# Minibinder replacements against 7-carboxy-7-deazaguanine synthase

The target was 7-carboxy-7-deazaguanine synthase from Bacillota, and the starting design was a 66-residue minibinder.

Target sequence: MLVNNIFSSIQGESTYSGFPTTFIRLTGCNLRCSYCDTEYAYKKGEELSIDEVITKVIDLNNDYVCLTGGEPLFQSNIQTLINKLFKEGYEVSIETNGAVDLEGFELDNIKVVMDFKLPSSGEFDNNSEVIYENLQRISKKDDLKFVIGDKEDFLFAKNVIIDKELQKKVNIIFSPIFKRLEPNLLVKWLLESPELNKCRLQLQLHKIIWDEEMKGV

Starting design: MKLDDKYRLASEEEAKQFLDYLRKYFGEAAVEDFLNKEGKPQYYMFGDVPVVFKVHDGKLYAKEEQ

All structures and outcomes here were computed, and no affinity was measured.

The design sat mainly against the target's helical stretch from Lys151 to Asp163. The binder's first helix supplied three aromatic residues, Tyr21, Tyr25 and Phe26, which met around target Phe156. A loop and the first strand, from binder Lys40 to Met45, ran along the same stretch.

## Candidate 1: p.Phe26Trp

Binder Phe26 rested against target Phe156, Asn159 and Val160. Tryptophan here was predicted to make binding far worse. No reliable pose emerged, perhaps because the double ring was too large for the space.

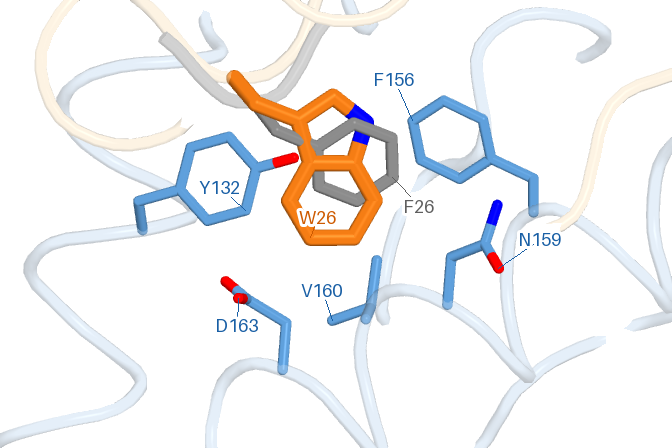
The p.Phe26Trp replacement near target Phe156, Asn159 and Val160, with the old side chain gray, the new one orange and target residues blue. Each close-up shows one of several predicted models, with close polar atoms joined by dashes; the text follows the consensus of the predictions, so the two can differ.

## Candidate 2: p.Tyr25Pro, p.Phe26Tyr, p.Lys37Glu and p.Tyr43Trp

Binder Tyr25, next to Phe26, lay against target Pro119, Phe124 and Phe156 and made a backbone hydrogen bond to Tyr132. Binder Lys37 grazed target Glu165. Binder Tyr43 covered target Leu155, Lys158 and Asn159 and hydrogen-bonded to Lys158, Glu195 and, through the backbone, Asn159. Together, the replacements sharply lowered predicted affinity.

Pro25 retained only target Phe124, Tyr26 shifted to target Tyr132, and Glu37 made no lasting contact. Trp43 reached target Ile162 but lost the side-chain hydrogen bonds. Binder Lys40 and Pro50 also lost their packing. Proline may have distorted the helix, though no single replacement could be blamed.

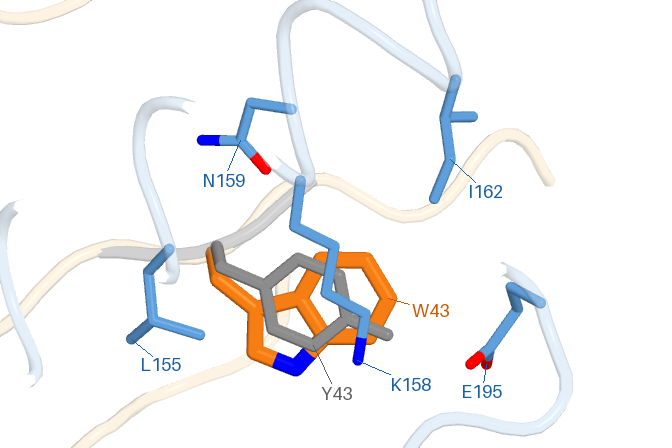
The p.Tyr43Trp replacement with target Leu155, Lys158, Asn159, Ile162 and Glu195.

## Candidate 3: p.Tyr21Leu, p.Phe26Val, p.Asp33Tyr and p.Pro41Tyr

Binder Tyr21 and Phe26 shared target Phe156, Asp33 sat near the like-charged target Asp163, and Pro41 touched target Ile162. The model indicated severely impaired binding and gave no dependable placement. Losing two rings around target Phe156 plausibly outweighed any relief of charge repulsion, although the changes at 33 and 41 could also have hurt.

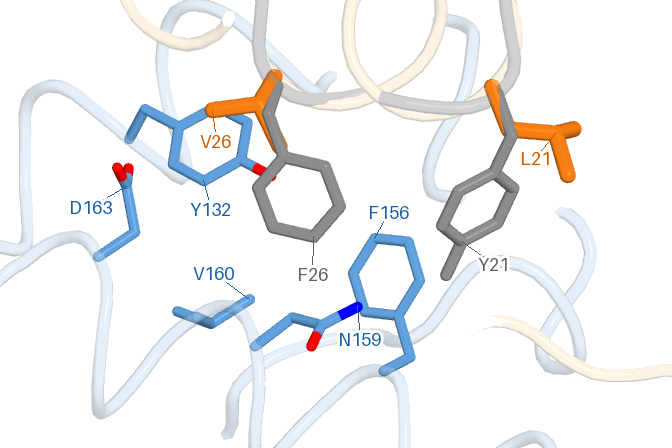
The p.Phe26Val and p.Tyr21Leu replacements, laid onto the working design's pose, near target Phe156, Asn159 and Val160.

## Candidate 4: p.Phe26Gln, p.Lys40Arg, p.Gln42Ala and p.Met45Thr

Besides Phe26, this set changed binder Lys40, which leaned on target Ile162 and formed a salt bridge with Asp163. Binder Gln42 touched target Asn159 and hydrogen-bonded to its backbone, while binder Met45 spanned target Lys151, Glu152 and Leu155. The computed effect on binding was strongly unfavorable, and the pose was uncertain. Arginine preserved the charge, but the other replacements probably removed too much packing surface.

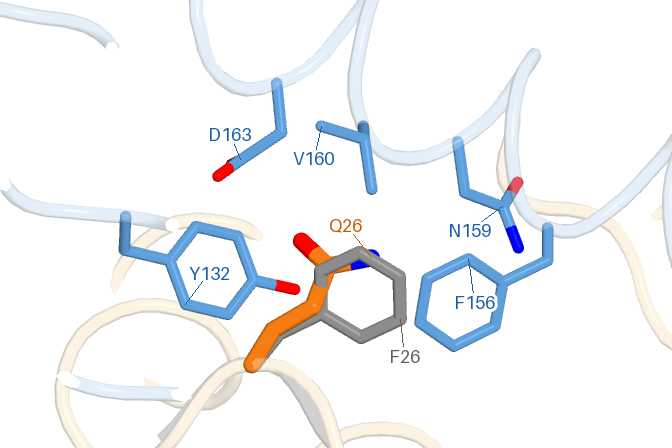
The p.Phe26Gln replacement near target Phe156, Asn159 and Val160.

## Candidate 5: p.Tyr21Ile, p.Tyr25Arg, p.Tyr43Leu and p.Pro50Val

The three binder tyrosines together covered target Phe124, Leu155 and Phe156, among others, and binder Pro50 touched target Lys151. This candidate was expected to bind far worse, and it could not be placed reliably. Removing three rings and the Tyr43 hydroxyl at once was a likely cause.

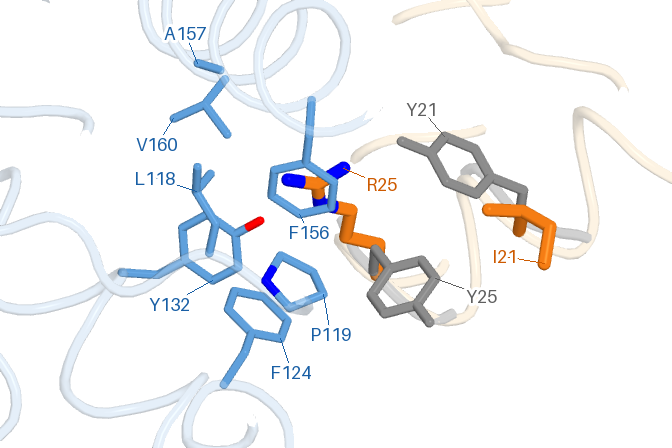
The p.Tyr25Arg and p.Tyr21Ile replacements, laid onto the working design's pose, near target Pro119, Phe124, Tyr132 and Phe156.

## Candidate 6: p.Tyr21Glu

Binder Tyr21 lay against target Phe156. Glutamate alone greatly reduced predicted affinity and left no credible pose. A carboxylate was probably a poor partner for that nonpolar ring, and it may also have disturbed the binder's own packing.

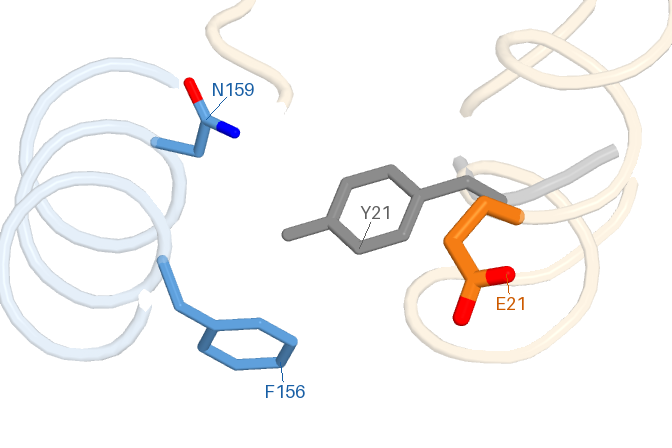
The p.Tyr21Glu replacement with target Phe156 and Asn159.

## Candidate 7: p.Lys40Gly

Binder Lys40 offered its hydrocarbon stem to target Ile162 and its charge to Asp163. With glycine, modelled binding was impaired.

Gly40 made no stable contact. Binder Tyr21 gained a hydrogen bond to target Asn159, Phe26 reached target Asp163, and Asp33 moved away from it, while Pro50 left target Lys151. These shifts apparently failed to offset the missing side chain.

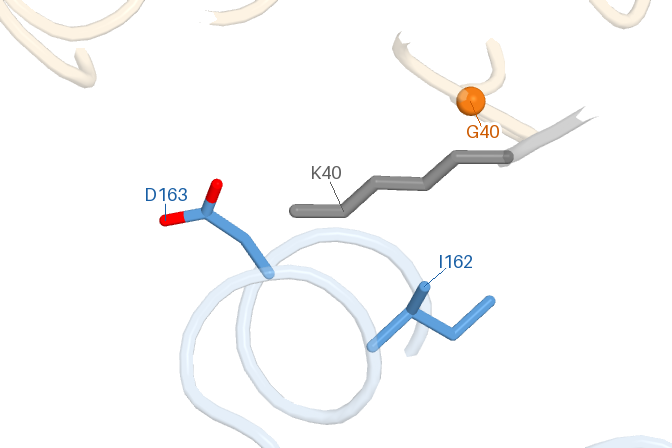
The p.Lys40Gly replacement with target Ile162 and Asp163.

## Candidate 8: p.Pro41Tyr

Binder Pro41 sat against target Ile162, just before the first strand. The prediction for tyrosine was strongly unfavorable, with no trustworthy pose. Proline may have held the loop in shape, or tyrosine may have been too bulky. This replacement alone could have accounted for the result of candidate 3.

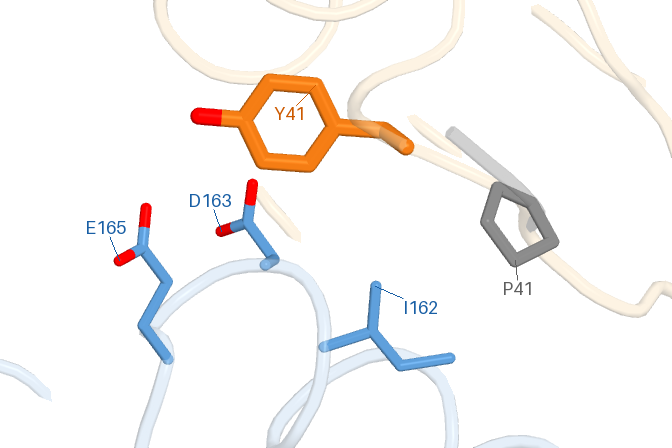
The p.Pro41Tyr replacement, laid onto the working design's pose, near target Ile162, Asp163 and Glu165.

## Candidate 9: p.Tyr21Trp, p.Lys40Glu, p.Tyr43Leu and p.Met45Gln

These binder positions contacted target Phe156, Asp163, Lys158 and Leu155, respectively, among other residues. The replacements made predicted binding far worse, and no convincing complex formed. Glu40 would have faced an acidic partner, and Leu43 could not make tyrosine's side-chain hydrogen bonds, but the individual effects were not separable.

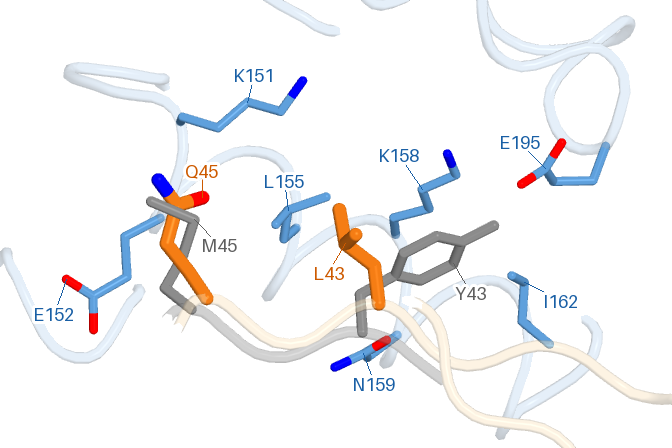
The p.Tyr43Leu and p.Met45Gln replacements, laid onto the working design's pose, near target Lys151, Leu155, Lys158 and Glu195.

## Candidate 10: p.Gln42Leu

Binder Gln42 touched target Asn159 and hydrogen-bonded to its backbone. Leucine raised predicted affinity, and this candidate became the working design.

Leu42 gave up the hydrogen bond but packed against both target Asn159 and Ile162, while binder Tyr43 stopped packing against Asn159. Covering the nonpolar Ile162 was probably worth more than the polar contact.

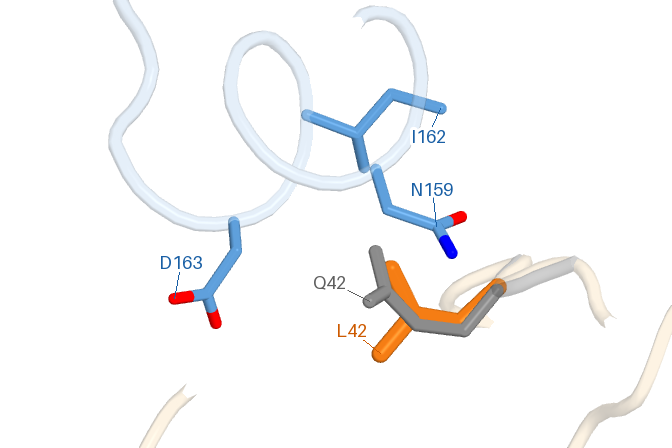
The p.Gln42Leu replacement with target Asn159, Ile162 and Asp163.

## Candidate 11: p.Glu14Gln, p.Phe26Tyr, p.Asp33Leu and p.Leu42Phe

Binder Glu14 had no regular partner on the target. Phe26 now touched target Asp163 as well as its earlier partners, Asp33 remained near Asp163, and Leu42 covered target Asn159 and Ile162. Computed binding was severely impaired and the pose unresolved, so the working design stayed. The added hydroxyl at 26 or the ring at 42 may have crowded the interface.

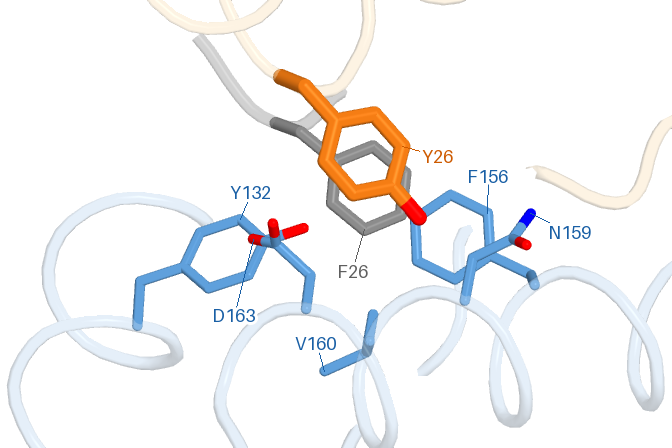
The p.Phe26Tyr replacement near target Phe156, Asn159, Val160 and Asp163.

## Candidate 12: p.Asp5Pro

Binder Asp5 lay in a loop with no consistent target contact. The predicted effect of proline was about neutral, and it was not adopted. Pro5 also stayed clear of the target, which probably explained the indifference.

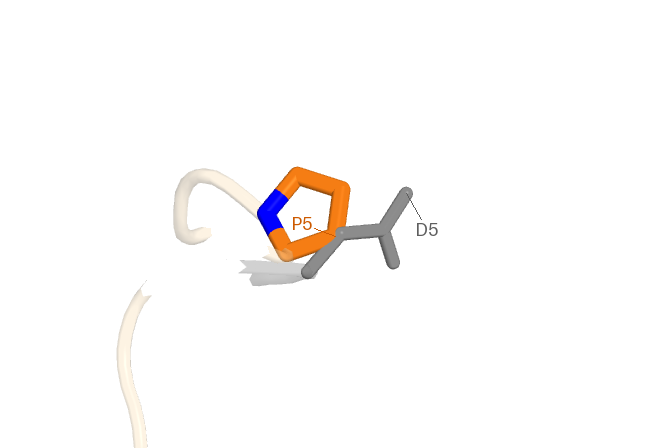
The p.Asp5Pro replacement, with no target residue close enough to be drawn.

## Candidate 13: p.Asp5Pro, p.Tyr44Lys, p.Val52Glu and p.Gln66Asn

Binder Asp5, Tyr44 and Val52 had no persistent target contacts, and Gln66 only brushed target Lys188 and Glu192. This combination was predicted to bind better, and all four replacements joined Leu42 in the working design.

Lys44 lightly touched target Leu155, Glu52 came near the like-charged target Glu195, and Pro5 and Asn66 made no lasting contact. These contacts did not explain the gain. Pro5 had been neutral alone, which pointed to the other three without singling one out.

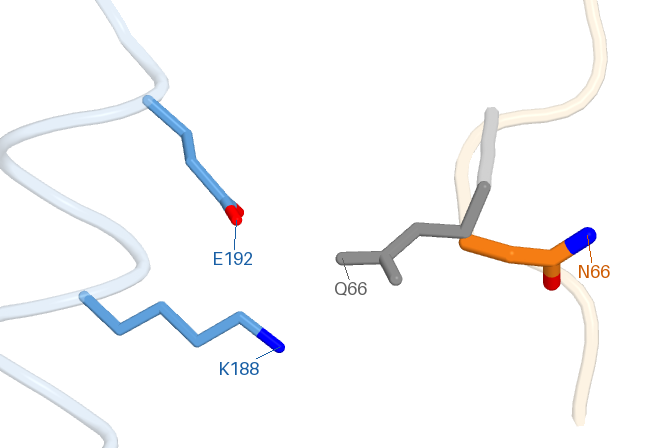
The p.Gln66Asn replacement with target Lys188 and Glu192.

## Candidate 14: p.Lys40Tyr

Binder Lys40 still leaned on target Ile162, though its salt bridge was no longer evident. Tyrosine lowered predicted affinity and was not kept.

Tyr40 also packed against target Ile162, so the contacts left the decline unexplained. Both glycine and tyrosine removed a positive charge near target Asp163 and Glu165, which may have mattered even without a steady salt bridge.

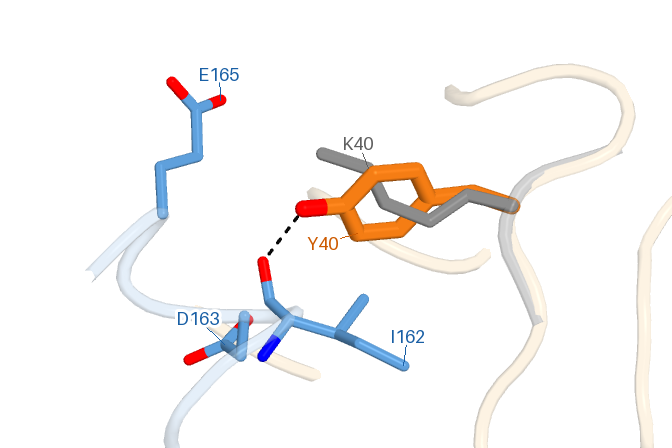
The p.Lys40Tyr replacement with target Ile162, Asp163 and Glu165.

## Candidate 15: p.Tyr25Phe, p.Lys40Val, p.Tyr43Asn and p.Lys44Ile

Binder Tyr25 lay against target Pro119, Phe124 and Phe156, and Lys40 against target Ile162. Binder Tyr43 held its hydrogen bonds to target Lys158, Asn159 and Glu195, while Lys44 grazed target Leu155. The model indicated severely impaired binding with no reliable pose, and the working design was retained. Losing the Tyr43 ring and Lys40 charge seemed likelier causes than the conservative change at 25, but none was isolated.

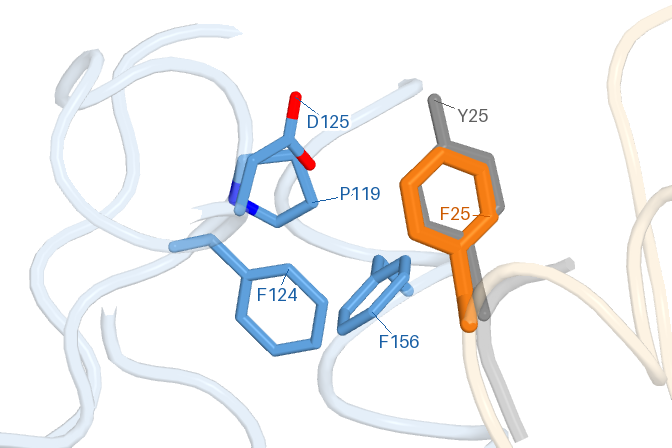
The p.Tyr25Phe replacement with target Pro119, Phe124, Asp125 and Phe156.

## The final design

Candidate 13 was the best overall, carrying p.Asp5Pro, p.Gln42Leu, p.Tyr44Lys, p.Val52Glu and p.Gln66Asn. It was predicted to bind far better than the starting design, and its interface was modelled with confidence.

Final sequence: MKLDPKYRLASEEEAKQFLDYLRKYFGEAAVEDFLNKEGKPLYKMFGDVPVEFKVHDGKLYAKEEN

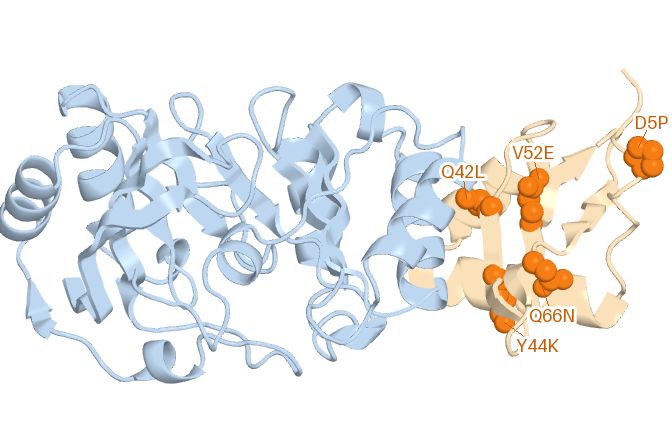
The final complex, with the target pale blue, the binder pale orange and side chains that differ from the start as orange spheres.

## What this target wanted from a binder

The predictions favored aromatic packing around target Phe156, supplied by binder Tyr25 and Phe26. They also favored Tyr43, whose ring covered target Leu155 and Lys158 and whose side chain hydrogen-bonded to Lys158 and Glu195, and Met45 across target Lys151, Glu152 and Leu155. Positions 25, 43 and 45 were only changed in groups, so their preferences were less certain.

Near target Ile162, the predictions preferred a nonpolar leucine at binder position 42 and a long, positively charged lysine at 40. Proline was preferred at 41, where it ended up against target Glu195.

The replacements to avoid, on single-change predictions, were tryptophan at 26, glycine or tyrosine at 40, tyrosine at 41, and glutamate at 21, even though Tyr21 was not among the final contacts. Like charges at the margins, binder Asp33 near target Asp163 and binder Glu52 near target Glu195, appeared tolerable.